The target is an ASCH domain-containing protein from Bacillota.

Target sequence: MSELLTNELLALVLSGKKRATASSLLAFEAEGARLPEVGDYSIVTDWAGTPCCIIRTTAVTVLPFCEMTYGICSREGEDETLESWQRGHRRFFTEEGAELGYEFAEDMPIVFEEFEVVYRK

The binder is an antibody Fv, made of heavy and light variable domains.

Starting design: VH: EVQLVESGGGLVQPGGSLRLSCAASGFTFDESIMNWVRQAPGKGLEWVSYISLDGDATYYADSVKGRFTISRDNAKNSLYLQMNSLRAEDTAVYYCAREYFDIEDDTVIIMIDYWGQGTLVTVSS VL: DIVMTQSPLSLPVTPGEPASISCRSSQSLVDRNGETLLDWYLQKPGQSPQLLIYLDSNRFSGVPDRFSGSGSGTDFTLKISRVEAEDVGVYYCMQSRGISTFGQGTRLEIK

Folding the sequences together gives this model.
């Protein structure tokens, strides 16, 4: 992830436009990581790793990539259309899968995490 | 100085309703998550409800879900709990509590630091 | 929900002696950022709860240094190095890793 993209996503979170994030369940499995749960706190940092805000998870939904709708994905605040979201996330998950050892599939499970900002620096 | 003052408790029959209020002062109210916590006589603490900064997200313990409604009015520095369909098991002292968040020198602070004095709700025939 | 289990439930102590209270969680309280979301409260007789320790080991403002917290992801301890008469009350652990839940409480009494 580039410095420019990191700072753009942070700005979306700080403004309240970005209220969700989509992750691959396969990535959690590949890394042995615990899934997010409602009530989780997360620290959001800038590119340098400096804490900038605290978020709290408000909902977690697992659904297949191909079942995503714009009503859901629009909560990420990153895309104006479902097609834009799909194109960007196909690319992202394909690249991540090559790195972590999973393959993108249209039916792969997506962990859709919604959150709110509870503190801004 | 941070102050939280609950009011609106009293005696009510089963199936009745009460509205609790919590008046906040000494801090920026709309920058704090707010909680209700209750304590039945002689018993431990039970979390009841949570409300987000702007009031858009609310959460409830299973024991009160569908019967209680948390709300806030940030212009009046006030937190509310509307309690409907009250049961004997809802008898308790109800506290409002502030959840404070900060980042100081790259150190994260998360704590429920200040509690009101509580208001007693008694549900009895 | 994350279940919090305290022991002992009743703790009689001679003034000046140390005291130790255990709290165990049904799952890890370490968040994705490495913070341990476990707090300790004291409720003195007739009073509302007051915060003692936040994030496992941090003493809240004004809390005497005879109070200390420590723990691992699921096992936590509050220690009082020398119990004083003002320390009487019920001690609660609370987690905020998920939807907040409390332990049952530990009643500290002077023998």
């Amino acid at each position: 992830m580039s410095e420019l993209l990191t700072n753009e996503l942070l700005a979306l979170v700080l403004s309240g436009k970005k209220r969700a994030t989509a992750s691959s369940l396969l990535a959690f499995e590949a890394e042995g990581a615990r899934l997010p749960e409602v009530g989780d706190y997360s620290i959001v940092t800038d590119w340098a790793g400096t804490p900038c805000c605290i978020i709290r998870t408000t909902a977690v939904t697992v659904l297949p990539f191909c079942e995503m709708t714009y009503g859901i994905c629009s909560r990420e605040g990153e895309d104006e259309t479902l097609e834009s979201w799909q194109r960007g996330h196909r690319r992202f998950f394909t690249e991540e899968g090559a790195e972590l050892g999973y393959e993108f599939a249209e039916d792969m499970p997506i962990v859709f995490e919604e959150f709110e900002v509870v503190y801004r620096k | 100085e941070v102050q939280l003052v609950e009011s609106g408790g009293g005696l009510v029959q089963p199936g009745g309703s009460l509205r609790l209020s919590c008046a906040a002062s000494g801090f920026t109210f709309d920058e704090s998550i707010m909680n209700w916590v209750r304590q039945a006589p002689g018993k431990g603490l039970e979390w009841v409800s949570y409300i987000s900064l702007d009031g858009d997200a609310t959460y409830y313990a299973d024991s009160v879900k569908g019967r209680f409604t948390i709300s806030r009015d940030n212009a009046k520095n006030s937190l509310y709990l509307q309690m409907n369909s009250l049961r004997a098991e809802d008898t308790a002292v109800y506290y409002c509590a502030r959840e404070y968040f900060d980042i100081e020198d790259d150190t994260v602070i998360i704590m429920i630091d200040y509690w009101g004095q509580g208001t007693l709700v008694t549900v009895s025939s | 929900d994350i279940v919090m289990t305290q022991s002992p439930l009743s703790l009689p102590v001679t003034p000046g002696e140390p005291a130790s209270i255990s709290c165990r969680s049904s799952q890890s309280l370490v968040d994705r950022n490495g913070e341990t979301l476990l707090d300790w409260y004291l409720q003195k007789p007739g009073q509302s709860p007051q915060l003692l320790i936040y994030l496992d080991s941090n003493r809240f403002s004004g809390v005497p240094d005879r109070f200390s917290g420590s723990g691992s992801g699921t096992d936590f301890t509050l220690k009082i190095s020398r119990v004083e008469a003002e320390d009487v009350g019920v001690y609660y652990c609370m987690q905020s890793r998920g939807i907040s839940t409390f332990g049952q409480g530990t009643r500290l009494e002077i023998k």

The site lies mostly on the target's strands. Y41, I43, I54, V118 and Y119, with the loop residue P51, offer aromatic and aliphatic surface, accompanied by charged residues such as D40, R56, E116 and R120.

Numbering is sequential along each chain. Binder residues are always marked heavy or light, and unmarked residues are the target's. All structures and binding outcomes here are predictions, with no experimental measurements behind them.

## Step 1: Heavy T107→E

Carrying heavy T107→E, the binder is predicted to bind no differently from the starting design. Neither side chain at this CDR-H3 position keeps a contact with the target, so the added charge has no evident partner. The swap is dropped.

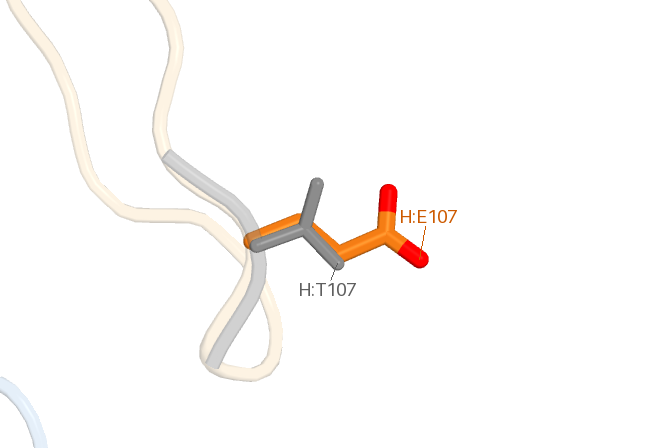
Heavy T107→E, old side chain in gray and new in orange, with no target residue (otherwise blue) close enough to draw. Only one of the repeated predictions is pictured each time, with dashes for its possible hydrogen bonds; the discussion ignores those that don't recur across predictions.

## Step 2: Heavy D102→N

Heavy D102→N leaves predicted binding flat. Aspartate and asparagine both hydrogen-bond to Y119 and rest against it, which suggests this CDR-H3 contact needs no negative charge. The starting design stays.

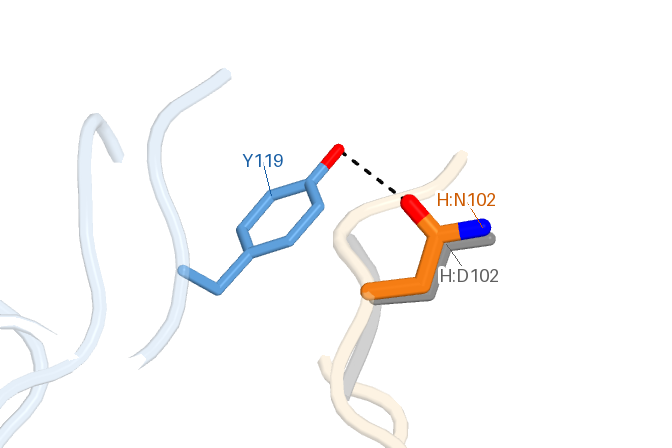
Heavy D102→N beside target Y119.

## Step 3: Heavy Y50→N + heavy Y59→K + heavy I103→P

This variant loses much of its predicted affinity. Beforehand, in CDR-H2, heavy Y50 meets R56 and E116, and heavy Y59 lies against V38 and T58. In CDR-H3, heavy I103 nestles among P51, C53, I54, Y119 and K121, with a backbone hydrogen bond to Y119.

The variant cannot be placed reliably on the target. Losing the aromatic rings or constraining CDR-H3 with proline could be responsible, but the effects cannot be separated. None of the swaps is kept.

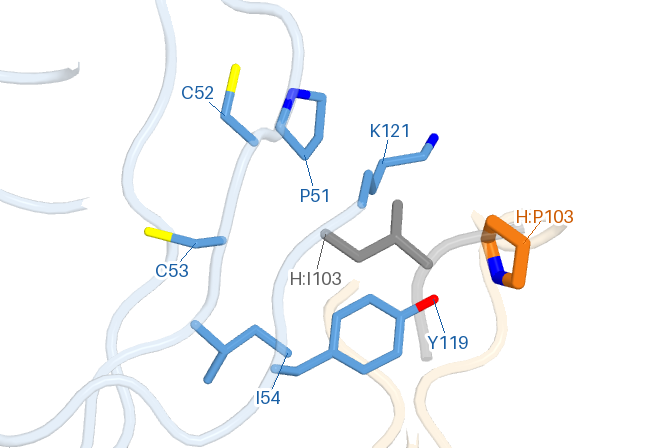
Heavy I103→P near target P51, C53, I54, Y119 and K121.

## Step 4: Light R32→A

With light R32→A, the binder is expected to grip the target about as well as before. This CDR-L1 arginine hydrogen-bonds to S42 and forms a salt bridge with E113, and alanine does neither. Such polar contacts may barely repay the cost of shedding water. The arginine stays.

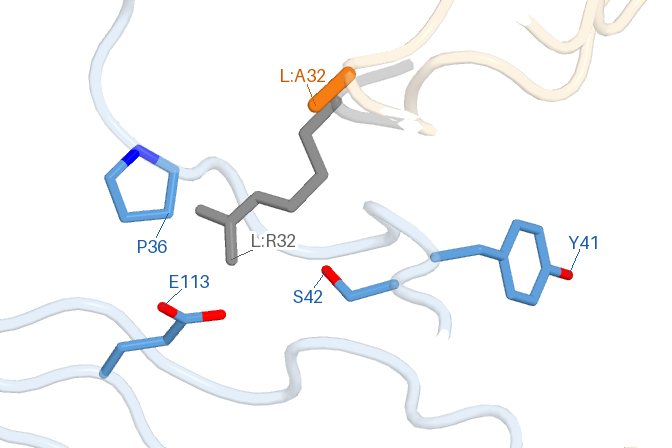
Light R32→A with target P36, Y41, S42 and E113.

## Step 5: Light N33→I

Carrying light N33→I, the design is predicted to be a stronger binder. Asparagine touches I43 and hydrogen-bonds to its backbone. Isoleucine gives up that bond but lies along Y41, S42 and I43, while light R32 gains a hydrogen bond to T57. Broader packing or a resettled CDR-L1 may explain the gain. This becomes the best design so far.

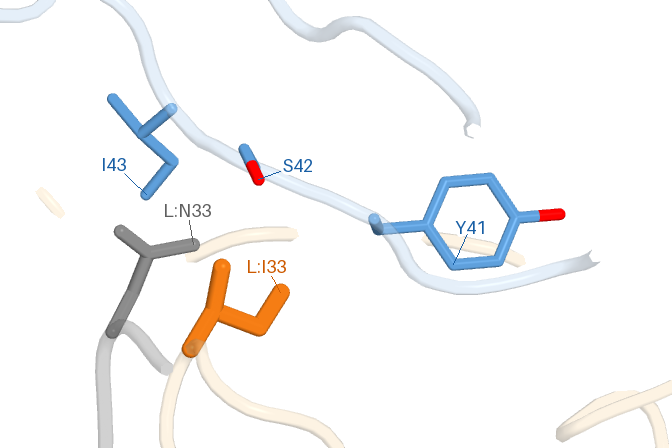
Light N33→I beside target Y41, S42 and I43.

## Step 6: Heavy I33→P

Heavy I33→P sends predicted binding up. Isoleucine in this CDR-H1 position rests on V118, whereas proline only grazes it. The hydrogen bonds from heavy E99 to Y41 and from light R32 to T57 also disappear, so the contacts do not explain the gain. The proline is carried forward.

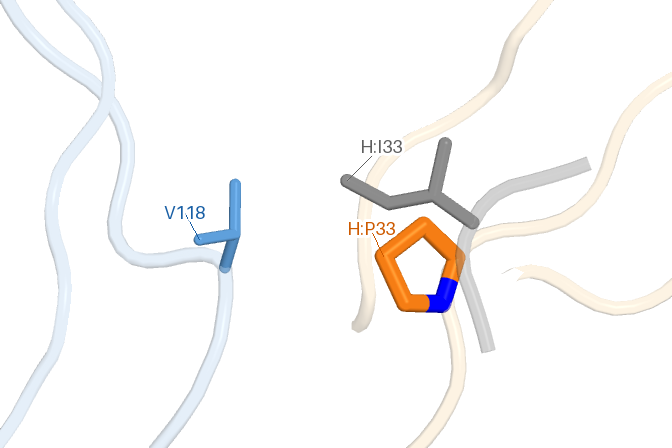
Heavy I33→P beside target V118.

## Step 7: Heavy T107→E

The heavy T107→E variant of the updated design keeps its predicted affinity. As in step 1, neither threonine nor glutamate engages the target steadily, and the swap is set aside.

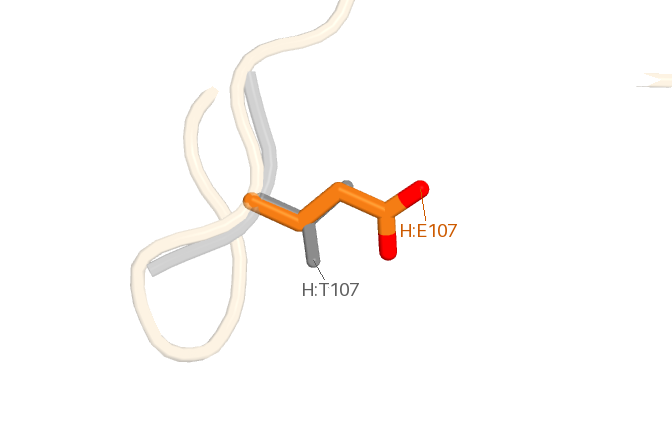
Heavy T107→E, with no target residue near enough to show.

## Step 8: Heavy I103→E

With heavy I103→E, the modelled grip is far worse. Isoleucine sits against P51, I54 and Y119, while the glutamate variant has no dependable bound arrangement. A carboxylate is probably costly to bury among these largely nonpolar neighbours. Unlike step 3, this swap isolates the position. Isoleucine stays.

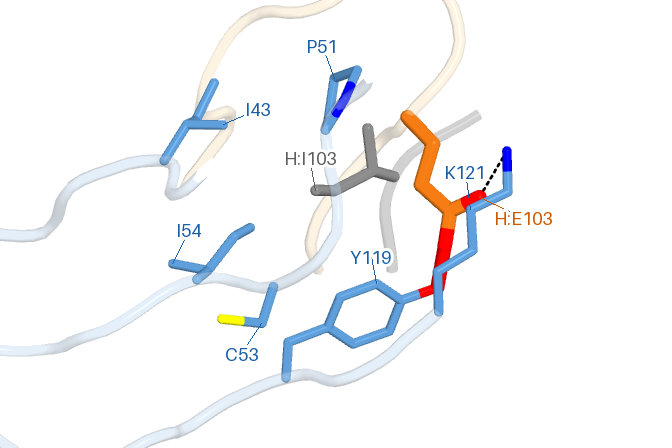
Heavy I103→E among target I43, P51, I54 and Y119.

## Step 9: Heavy Y59→V + heavy F101→K + heavy I103→F

Carrying these swaps, the binder is predicted to be far weaker than the best design so far. Beforehand, heavy Y59 touches T58, heavy F101 fits against Y41, I54, V118 and Y119, and heavy I103 covers adjoining surface.

The new contacts are too uncertain to read. Lysine may bring charge into a hydrophobic patch, and phenylalanine may be too bulky to replace isoleucine, but no single swap can be blamed. All are discarded.

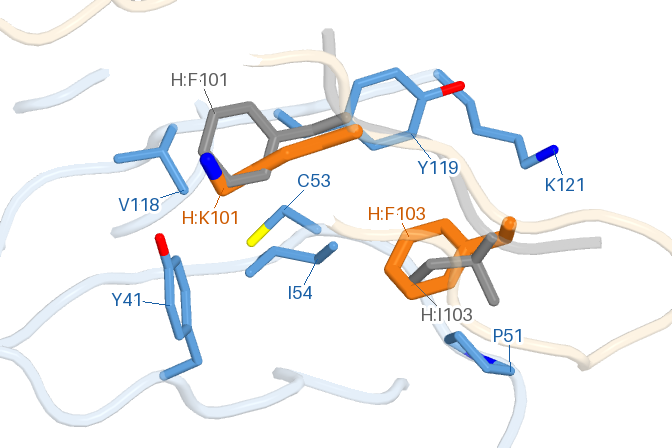
Heavy F101→K + heavy I103→F with target Y41, P51, I54, V118 and Y119.

## Step 10: Heavy S52→T

Heavy S52→T brings predicted binding down. Serine in this CDR-H2 position only brushes E116. Threonine presses against it, and heavy Y50 loses its own packing there, so the extra methyl group may displace a more useful contact. Serine stays.

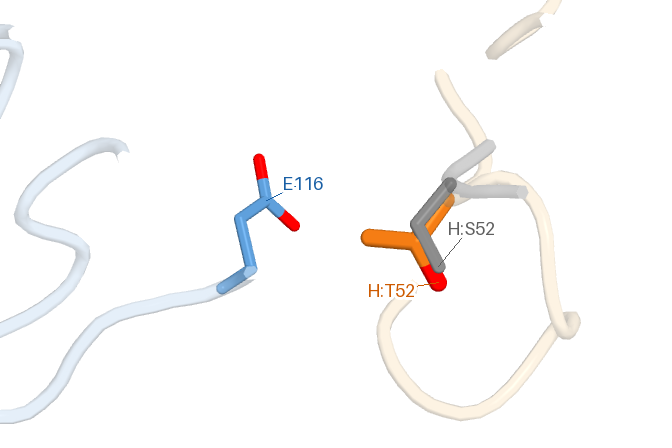
Heavy S52→T beside target E116.

## Step 11: Heavy A57→P + heavy V108→I + light I33→S

This variant gains predicted affinity. In CDR-H3, heavy V108 touches only I43, whereas the longer isoleucine also reaches Y41, S42 and I54. Heavy P57 lies against E116, as the alanine does. Light I33 rests on Y41, but serine hardly reaches it, and light D31 loses its packing there too.

Meanwhile, CDR-H2 gains hydrogen bonds from heavy Y50 to R56 and from heavy S52 to E116, plus a salt bridge from heavy D54 to R120. Fuller hydrophobic packing and a better seated CDR-H2 are both plausible causes, though no swap is tested alone. All three enter the best design so far.

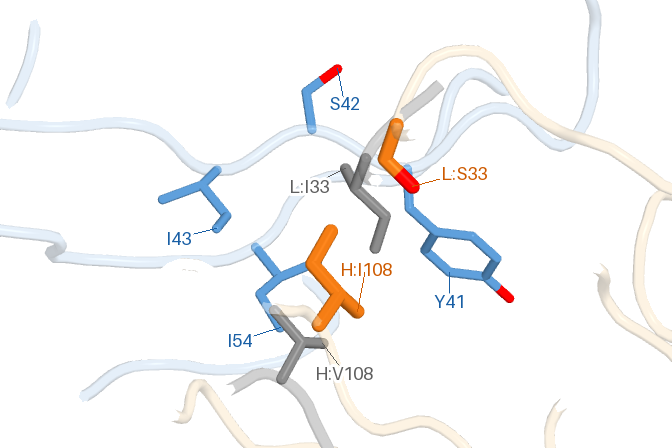
Heavy V108→I + light I33→S with target Y41, S42, I43 and I54.

## Step 12: Heavy D54→Y

With heavy D54→Y, the computed grip is about the same. Tyrosine trades the R120 salt bridge for packing against G16, V117 and R120 and a hydrogen bond to the L14 backbone. Heavy L53 also reaches R120, but heavy S52 loses its bond to E116. Gains and losses appear to cancel, and aspartate stays.

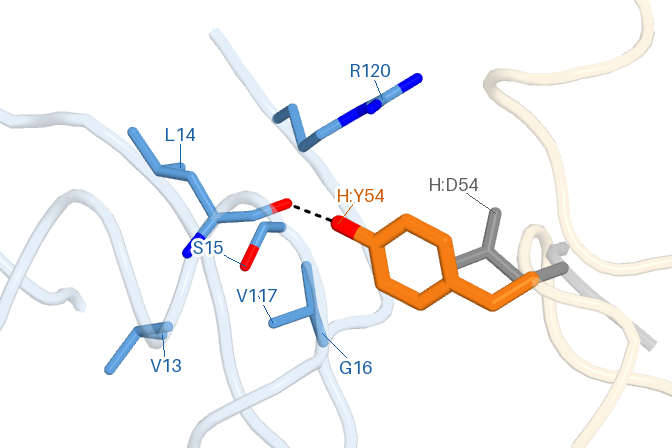
Heavy D54→Y near target L14, G16, V117 and R120.

## Step 13: Light E35→L

Carrying light E35→L, the design is predicted to bind more strongly. The CDR-L1 glutamate has no lasting target contact, while leucine settles against Y41, whose ring suits a nonpolar partner. The loop also gains contacts: light D31 meets D40, and light R32 touches target L35 and hydrogen-bonds to the R34 backbone. The benefit may therefore be partly indirect. The swap is kept.

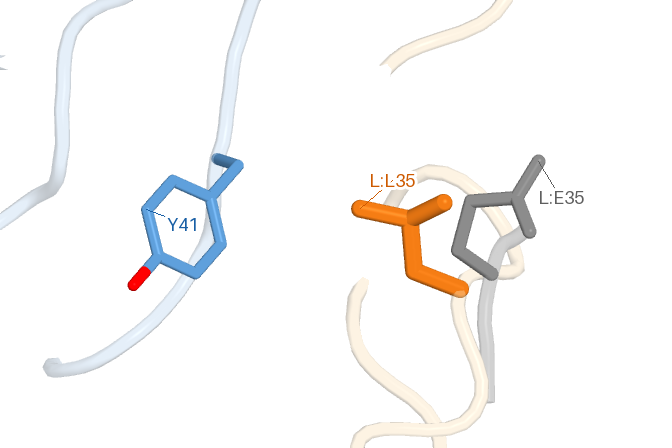
Light E35→L beside target Y41.

## Step 14: Heavy I108→T

Heavy I108→T lowers predicted binding sharply. Isoleucine spans Y41, S42, I43 and I54, but the smaller, polar threonine only skims I43 and I54. Elsewhere, heavy D56 loses its salt bridge to R19 and light R97 its hydrogen bond to the G39 backbone, although the light S96 backbone gains one to R56. Taken with valine's shorter reach, this suggests the position rewards nonpolar bulk. Isoleucine stays.

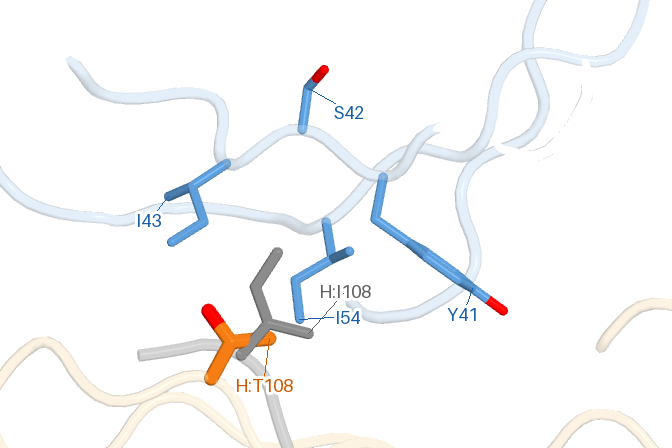
Heavy I108→T with target Y41, S42, I43 and I54.

## Step 15: Heavy D56→A

The heavy D56→A variant keeps its predicted affinity. Alanine gives up the CDR-H2 salt bridge to R19, and light R97 again loses its bond to G39. Both losses also occur in step 14, which points to lost packing as the likelier cause of that decline. This swap is not adopted.

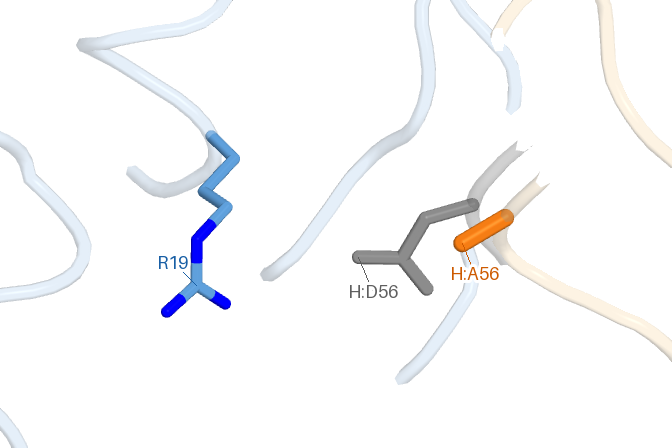
Heavy D56→A beside target R19.

## Step 16: Heavy S52→Y + heavy L53→M + light R32→Y

With these swaps, the binder is expected to grip far less well. By now light R32 lies along R34, L35, P36 and D40 of the target. Tyrosine retains packing against R34 and a backbone hydrogen bond to D40, but loses the D40 salt bridge and the hydrogen bond to R34.

Heavy Y52 leans on E116 and V118 in place of serine's hydrogen bond to E116, while heavy M53 touches V118 as leucine does. Heavy Y50 loses its hold on E116, and heavy D54 its bridge to R120. The damage could come from either chain, and no swap is kept.

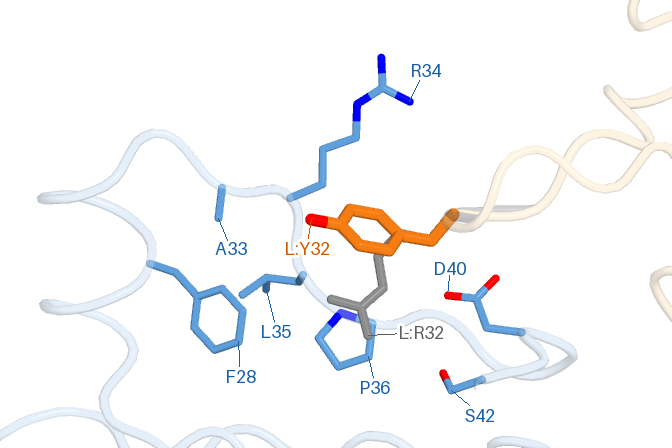
Light R32→Y near target R34, L35, P36 and D40.

## Step 17: Light L37→R

Carrying light L37→R, the design is predicted to be a much weaker binder. Leucine lies against Y41, whereas arginine finds no steady partner. Light D31 also loses its contact with D40 and its hydrogen bond to the Y41 backbone. A long, charged side chain probably unsettles the fit of CDR-L1 around Y41. Leucine stays.

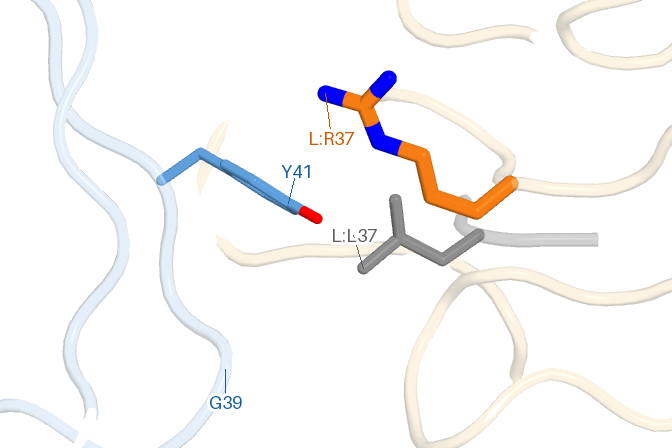
Light L37→R with target G39 and Y41.

## The final design

The best design overall comes from step 13 and is predicted to bind far better than the start, with a confidently modelled interface. It carries heavy I33→P + heavy A57→P + heavy V108→I + light N33→S + light E35→L.

Final design: VH: EVQLVESGGGLVQPGGSLRLSCAASGFTFDESPMNWVRQAPGKGLEWVSYISLDGDPTYYADSVKGRFTISRDNAKNSLYLQMNSLRAEDTAVYYCAREYFDIEDDTIIIMIDYWGQGTLVTVSS VL: DIVMTQSPLSLPVTPGEPASISCRSSQSLVDRSGLTLLDWYLQKPGQSPQLLIYLDSNRFSGVPDRFSGSGSGTDFTLKISRVEAEDVGVYYCMQSRGISTFGQGTRLEIK

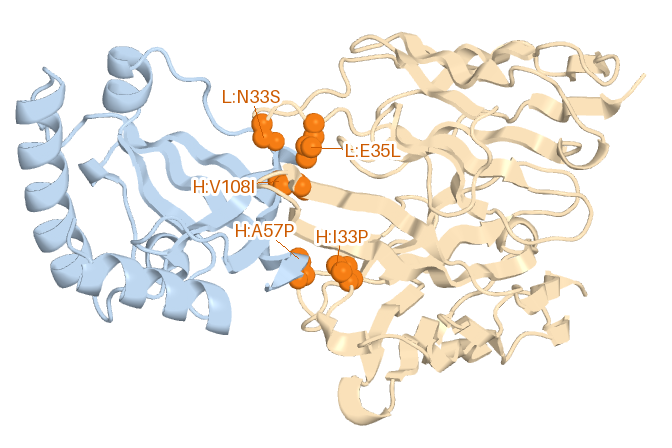
The whole final complex, target in pale blue and binder in pale orange, with side chains that differ from the start as orange spheres.

## What this target wants

The predictions favor close nonpolar packing over Y41, I43, P51, I54, V118 and Y119. Phenylalanine at heavy 101 and isoleucines at heavy 103 and 108 supply it, while leucines at light 35 and 37 close around Y41. Single swaps support the aliphatic positions, whereas the case for heavy F101 rests on its contacts and a combined change.

Around this core, they favor proline at heavy 33 and a small serine at heavy 52, which shares E116 with heavy Y50. Light 33 need not be hydrophobic, since its final serine hydrogen-bonds to the Y41 backbone. Light R32 is dispensable at first but may matter once it pairs with D40. The charges at heavy 54, 56 and 102 can each be removed with little predicted effect.

The changes to avoid are charge at heavy 103 or light 37, a small polar side chain at heavy 108, added bulk at heavy 52 and, less certainly, charge at heavy 101.